# Shaping a nanobody against the archaeal protein AOA66_0371

The binder covers a largely helical patch of UPF0201 protein AOA66_0371, from Archaea, where nonpolar and charged side chains sit side by side. It is a 117-residue nanobody that reaches this surface with all three CDR loops.

Target sequence: MDEVDVHVEVEVNPTEDPEKVRKAVENIFGSVEFEVKTHGRGSLLIAKSKGIDGLTKLYNLLRRERIRDAARGVLFDGLEEKSTVFYLNKQVAYAGRISFSKPVAESPLGPIKVQIRCDNPRELIEWLAPKTT

Starting nanobody: QVQLVESGGGLVQPGGSLRLSCAASRSITDDYLVGWYRQAPGKERESVASHLLDLLISYADSVKGRFTISRDNAKNTVYLQMNSLKPEDTAVYYCTTKDFSTGERSWGQGTQVTVSS

This is the structural model for those sequences.
């Protein structure tokens, strides 16, 4: 698997506007294909993109928000052999900003789960979030 | 805006080799995504190879083991070494770069590669 793959999952709770949840994802990852599945009493939005181009907005948001050092720690904490996994606060993403979340229960509405897969995830992390100091 | 000019295309027999070059009009750094696409008549343009930093290199399955992308940032040049060429590799080959800070992608004019027995 030589190409970068981005996989995003986010719950849409019964009290939420699905279009706002889609917007939260699009604010971070741009135009993506969505799939919707029934999940509990609500639904699960799944978004996928192929290629490093799908990381353009994330790349620039990490720089605009001056959070590359914090992001670096989170991305390395989520590192596996061929991927990195991290979580974003859904409400902050709707506002077009980035706040990293824990996998479980930080927000009652649940986080945005992001998995980025590639052959060299350590170098991907160095590209996204190089040390600034 | 980066201007890109490809060279090195031509006619070659099956099993032969070619080296494509792509000259960039200004400095490209390791942070630029560079790559090669190709388009055969009547087909969609497809990615052939891409290169970002040292180890973020990918190839289309159809060219793995035969093609090698490289770059020389001091010369502002991207290369595609094409070995063991097949008739199916016949296409116009395009160089491309992407500047992630601006989101802009640049394309060359293309160079023809023809593999004919």
């Amino acid at each position: 698997m030589d190409e970068v793959d981005v996989h995003v999952e986010v719950e849409v709770n019964p009290t939420e506007d699905p279009e706002k949840v889609r917007k939260a994802v699009e604010n971070i990852f741009g135009s993506v294909e969505f799939e919707v599945k029934t999940h509990g009493r609500g639904s699960l939005l799944i978004a996928k993109s192929k290629g490093i181009d799908g990381l353009t907005k994330l790349y620039n948001l990490l720089r605009r928000e001056r959070i590359r050092d914090a992001a670096r720690g989170v991305l390395f904490d989520g590192l596996e052999e061929k991927s990195t996994v991290f979580y974003l606060n859904k409400q902050v993403a709707y506002a077009g900003r980035i706040s990293f979340s824990k996998p479980v229960a930080e927000s009652p509405l649940g986080p945005i789960k992001v998995q980025i897969r590639c052959d060299n995830p350590r170098e991907l992390i160095e590209w996204l979030a190089p040390k600034t100091t | 805006q980066v201007q890109l000019v490809e060279s090195g295309g031509g006619l070659v027999q099956p099993g032969g080799s070619l080296r494509l070059s792509c000259a960039a009009s200004r400095s490209i750094t390791d942070d630029y995504l560079v790559g090669w696409y190709r388009q055969a008549p009547g087909k969609e343009r497809e990615s052939v190879a891409s290169h970002l930093l040292d180890l973020l290199i990918s190839y289309a399955d159809s060219v793995k083991g035969r093609f090698t992308i490289s770059r020389d940032n001091a010369k502002n040049t991207v290369y595609l070494q094409m070995n063991s060429l097949k008739p199916e590799d016949t296409a116009v080959y395009y160089c491309t770069t992407k500047d992630f800070s601006t989101g802009e992608r640049s394309w060359g004019q293309g160079t023809q590669v023809t593999v004919s027995s």

All structures and binding effects here come from computational prediction, with nothing measured at the bench. Numbering runs sequentially along each chain rather than by an antibody scheme, and residues belong to the binder unless labelled as the target's.

At the outset, L33 in CDR1, L52 in CDR2 and F100 in CDR3 converge on target I52, while L52, L53 and F100 lie against target W127. K98 and R105 form salt bridges with target D53. This design is the current lead until a variant outranks it.

## The loops around target I52 and W127

The Y59V+F100W variant's predicted affinity falls below the starting design's. Y59 in CDR2 only grazes target D2, whereas F100 rests on target I52, T56, Y59 and W127 and makes a backbone hydrogen bond to target N60. The variant has no reliable pose. Tryptophan may be too bulky here, though the two substitutions cannot be separated.

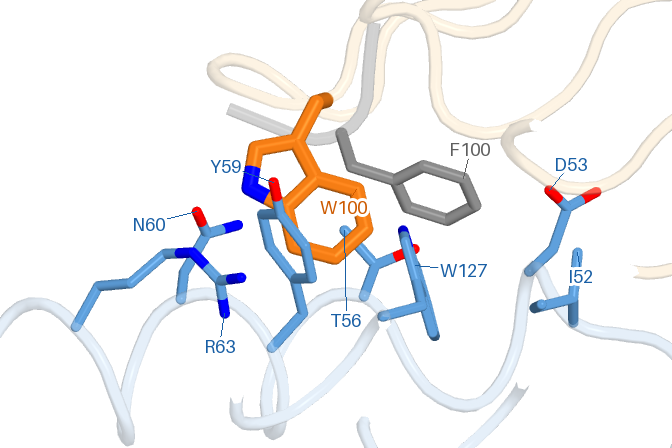
F100W overlaid on the earlier pose near target I52, T56, Y59 and W127, with the old side chain gray, the new one orange and target residues blue. Here and below, any dashes link polar atoms that lie close in one sampled model; the description keeps to bonds found in a majority of the models.

Relative to the current lead, L55F+L56Y+S101G is predicted to bind better. L55 lay against target N120 and E123, with backbone hydrogen bonds to them; F55 instead meets target I52, E123, L124 and W127. Position 56 moves from target E123 and L124 to target V4 and I52, while 101 in CDR3 stays peripheral. L53 and D54 also lose contacts with target E123, including an unfavorable approach between two acids. The rings plausibly cover the nonpolar patch more fully, and all three substitutions carry forward.

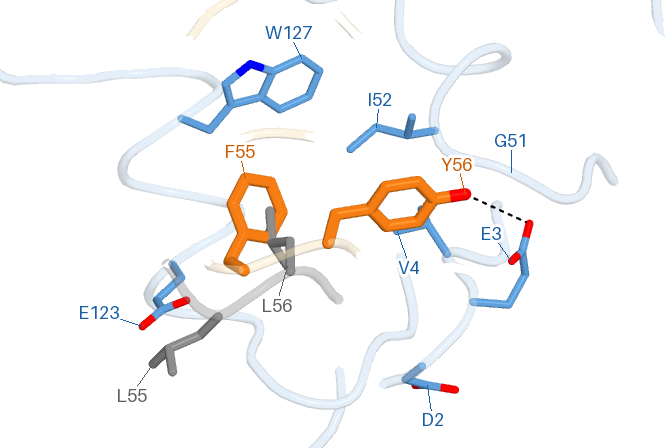
L55F and L56Y beside target V4, I52, E123 and W127.

L52S+G101L makes predicted binding much weaker. L52 spans target I52 and W127, while G101 only brushes target Y59 and N60. No dependable pose emerges, but a small polar serine would likely leave that greasy surface uncovered, and leucine could crowd the edge.

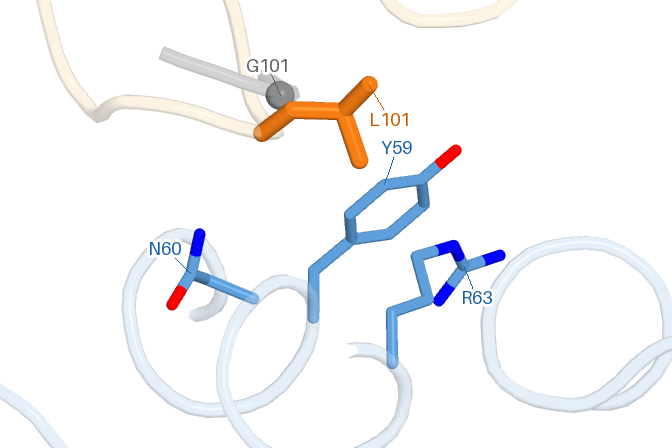
G101L beside target Y59, N60 and R63.

F55M+Y56E comes out far looser than the current lead in the prediction, without a trustworthy pose. It removes both rings that CDR2 lays against target I52. Methionine is nonpolar but flexible, and glutamate brings charge toward target V4 and the acidic N-terminus, so either could contribute.

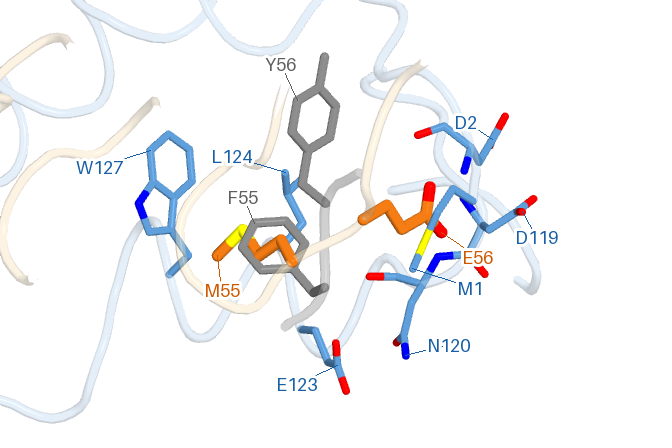
F55M and Y56E overlaid on the earlier pose near target D2, E123, L124 and W127.

With D31E+L33G+G101K, modelled binding appears greatly diminished. D31 in CDR1 and G101 only skim the region around target Y59, but L33 sits on target I52. Deleting that side chain is a reasonable suspect, though the uncertain pose leaves the cause open.

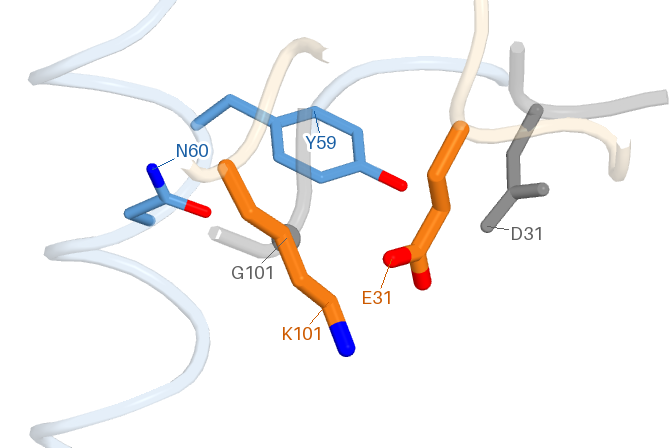
D31E and G101K beside target Y59 and N60.

For L53D+Y56K+F100W, the prediction suggests far poorer binding, and the complex cannot be placed with confidence. Charges replace the leucine on target W127 and the tyrosine on target V4 and I52, where shedding water would probably be costly. Tryptophan at 100 again has company, so its own effect remains unknown.

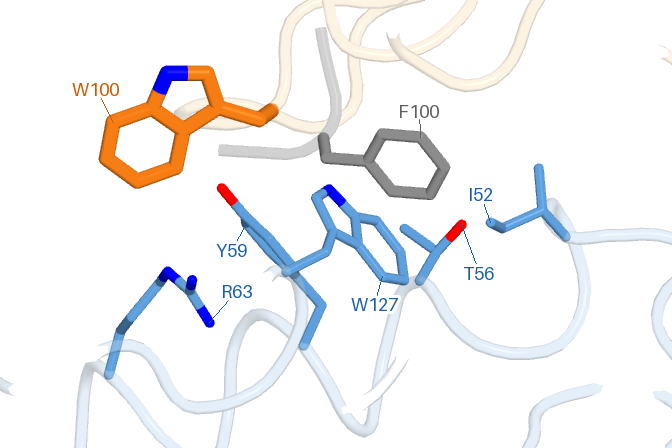
F100W overlaid on the earlier pose near target I52, T56, Y59 and W127.

The Y56D+I57V variant's computed affinity sinks far below the current lead's. I57 scarcely reaches target M1 and D2, and valine is a conservative replacement. With no reliable pose to inspect, the likelier problem is exchanging the ring on target V4 and I52 for a short acid near target D2 and E3.

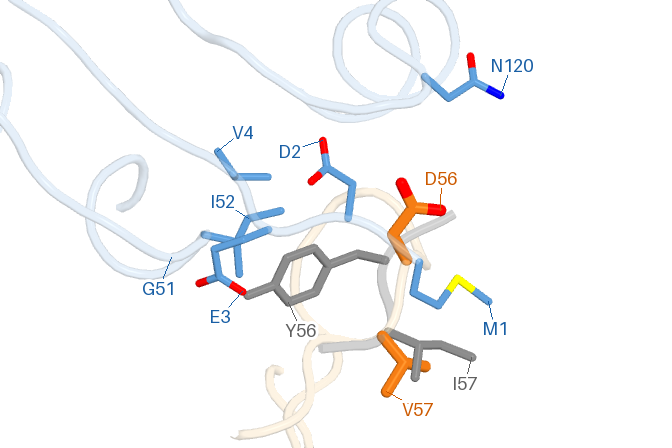
Y56D and I57V overlaid on the earlier pose near target D2, E3, V4 and I52.

Compared with the current lead, L53I+F100D is expected to bind far worse, and no convincing pose results. Isoleucine keeps a nonpolar group at the position facing target W127. Aspartate, however, cannot reproduce the broad contact of F100 with target I52, T56, Y59 and W127, which probably matters more.

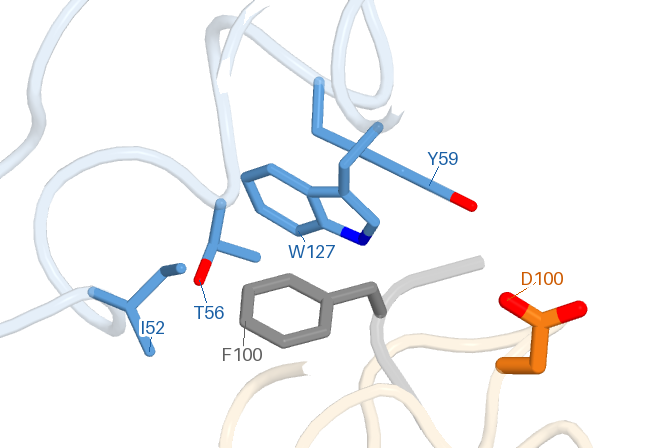
F100D overlaid on the earlier pose near target I52, T56, Y59 and W127.

L52Q+Y56P+I57T weakens predicted binding sharply and leaves the pose unresolved. Glutamine puts a polar amide where leucine met target I52 and W127. Proline removes the ring from target V4 and I52 and may distort CDR2. Any effect of threonine at the lightly engaged position 57 is hidden.

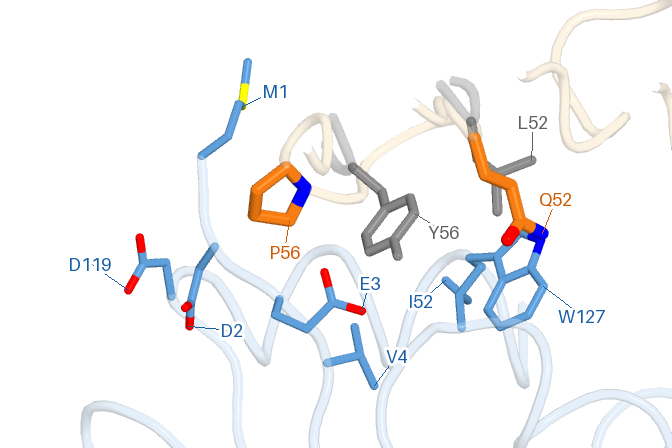
L52Q and Y56P overlaid on the earlier pose near target V4, I52 and W127.

L33V+L52I is predicted to be looser than the current lead. The isoleucine still reaches target I52 and W127, but the shorter V33 loses its steady contact. K98 lets go of target T56, and F100 loses its hydrogen bond to target N60. D31 gains one to target Y59, and D54 to target E123, though that brings the two acids together again. Side-chain length and branching seem to matter even among nonpolar residues.

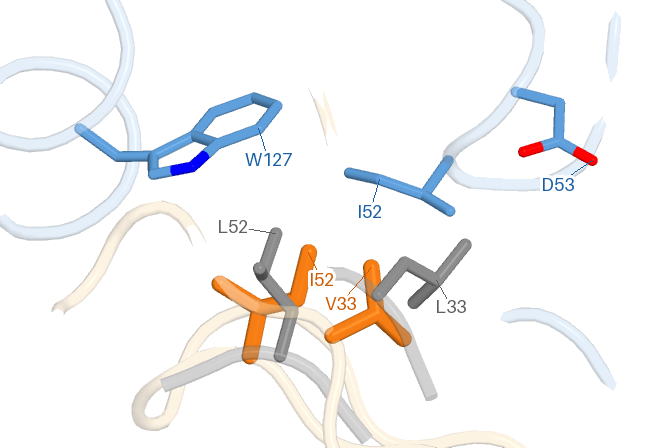
L33V and L52I beside target I52, D53 and W127.

In the presence of L52R+Y56K+F100N, computed binding drops steeply, with no credible pose. All three original side chains lie on target I52, and all become charged or polar. Nearby target acids apparently offer too little to compensate.

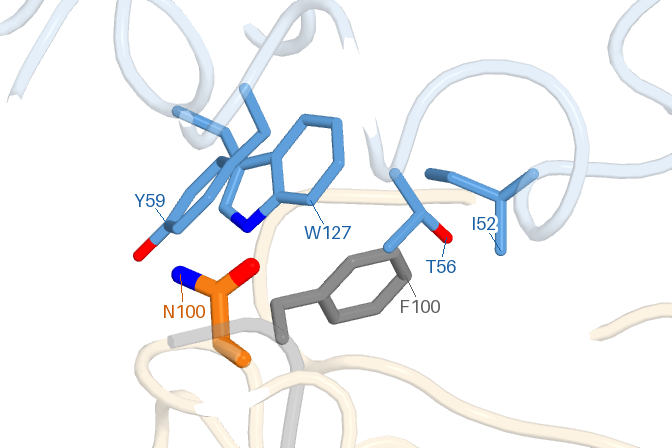
F100N overlaid on the earlier pose near target I52, T56, Y59 and W127.

## The target's N-terminus and the CDR3 contacts

Modelling I57T+Y59R suggests better binding than the current lead's. Where I57 hardly engaged, T57 rests on target M1 and forms a backbone-to-backbone hydrogen bond with target D2. Y59 had no steady contact, and R59 only grazes target M1, while Y56 gains contact with target E3. CDR2 may sit more snugly along the N-terminus, and arginine may suit its acidic character, although no salt bridge appears. Both substitutions are kept.

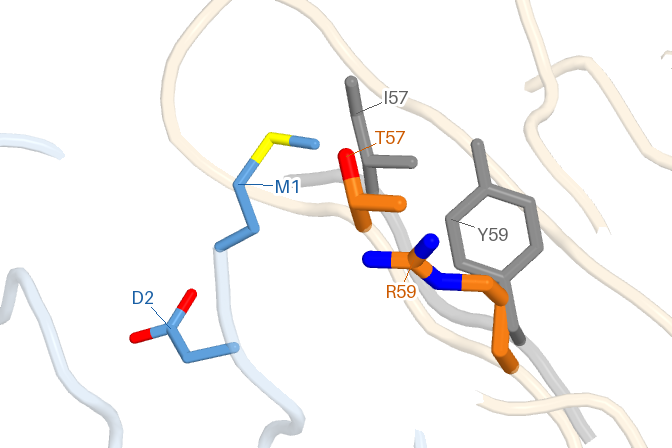
I57T and Y59R beside target M1 and D2.

The F100M+G101S variant's predicted affinity falls below the new lead's. M100 retains target T56, Y59 and W127 and the backbone bond to target N60, but loses target I52. Position 101 remains marginal. S58 also loses its hydrogen bond to target E3, while D31, L33 and F55 pick up contacts with target Y59, D53 and M1, respectively. A flexible chain seems to fill this site less well than a phenyl ring.

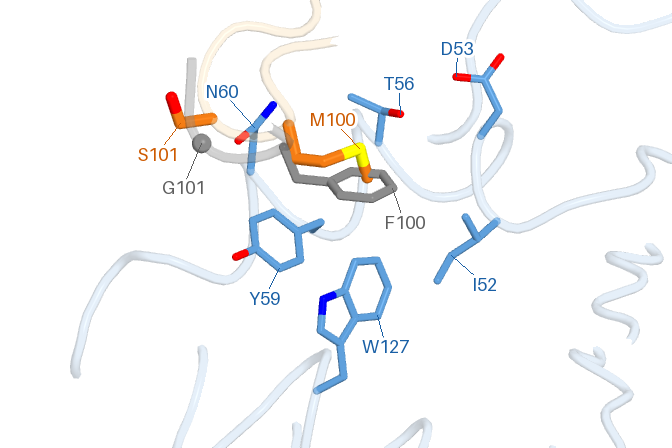
F100M and G101S beside target I52, T56, Y59, N60 and W127.

Relative to the current lead, F55Y+F100P is predicted to bind much worse, with no secure pose. Tyrosine adds a hydroxyl to the ring lying among target I52, L124 and W127. Proline strips the ring from 100 and constrains a backbone that hydrogen bonds to target N60. Either could be responsible.

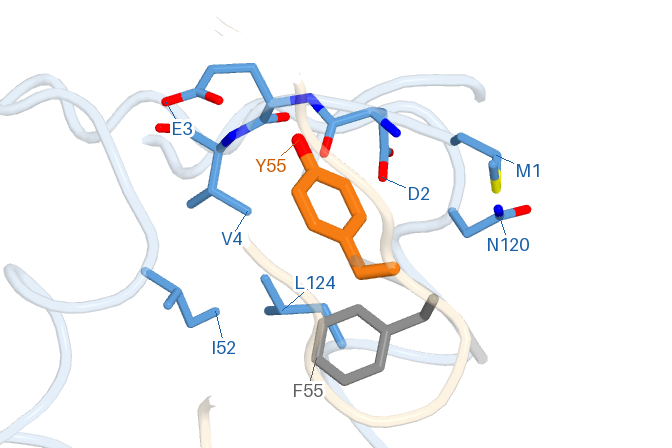
F55Y overlaid on the earlier pose near target V4, I52, N120 and L124.

L33N+S58D makes modelled binding far weaker and the pose unreliable. Asparagine puts a polar group where leucine met target I52. In CDR2, aspartate replaces a serine that hydrogen bonds to target E3, plausibly turning attraction into repulsion.

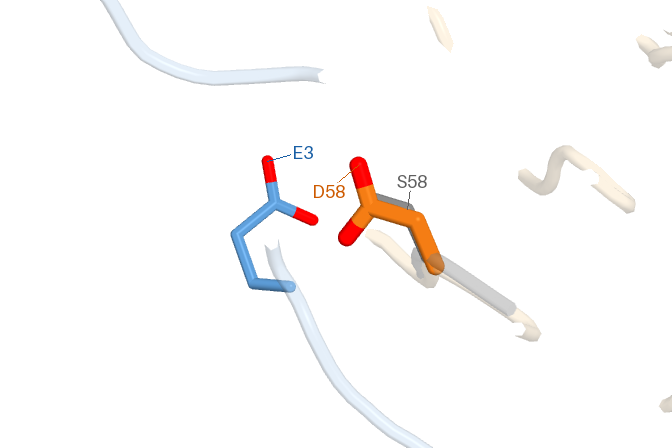
S58D overlaid on the earlier pose near target E3.

S58T+K98Y comes out tighter than the current lead in the prediction. T58 rests against target E3 in place of serine's hydrogen bond. Y98 gives up lysine's salt bridge with target D53, but lies across target D53 and T56 and still hydrogen bonds to the latter. F100 gains contact with target D53, while Y56 loses a hydrogen bond to the backbone of target I52. Broader packing may outweigh the lost polar bonds, especially as R105 still pairs with target D53. Both substitutions are kept.

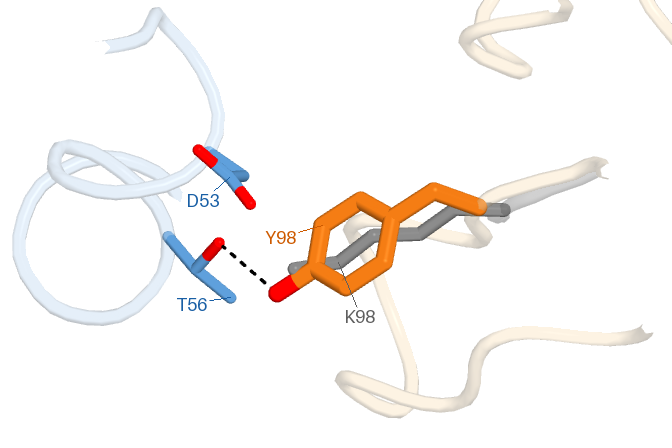
K98Y beside target D53 and T56.

## The whole interface

The best design overall carries L55F+L56Y+I57T+S58T+Y59R+K98Y+S101G. It is predicted to bind far better than the starting nanobody, with moderate confidence in the modelled interface.

Final nanobody: QVQLVESGGGLVQPGGSLRLSCAASRSITDDYLVGWYRQAPGKERESVASHLLDFYTTRADSVKGRFTISRDNAKNTVYLQMNSLKPEDTAVYYCTTYDFGTGERSWGQGTQVTVSS

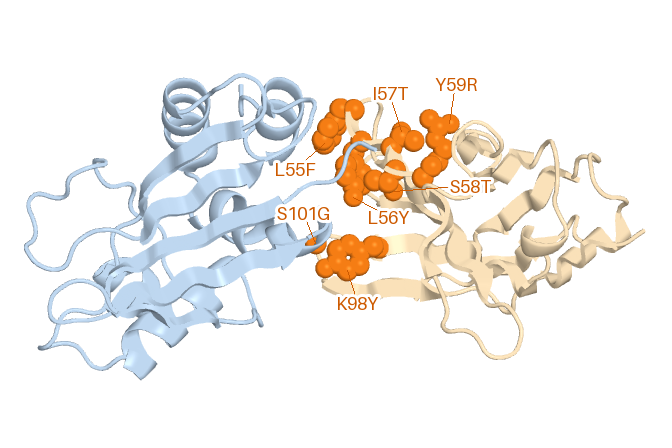
The final complex, with the target pale blue, the binder pale orange and side chains that differ from the start as orange spheres.

Because every variant changes several residues, individual preferences are inferences. The predictions favor a nonpolar cover over target I52 and W127: leucines at 33, 52 and 53, phenylalanines at 55 and 100, and a tyrosine at 56 that also reaches target V4 and hydrogen bonds to target E3.

Around that core, they favor threonines at 57 and 58 and arginine at 59 toward the target's N-terminus, tyrosine at 98 across target D53 and T56, and R105 paired with target D53. Position 101 stays small. They disfavor charges, prolines or shortened side chains in the core, other replacements for F100 among those tried, and added acids near target D2 and E3.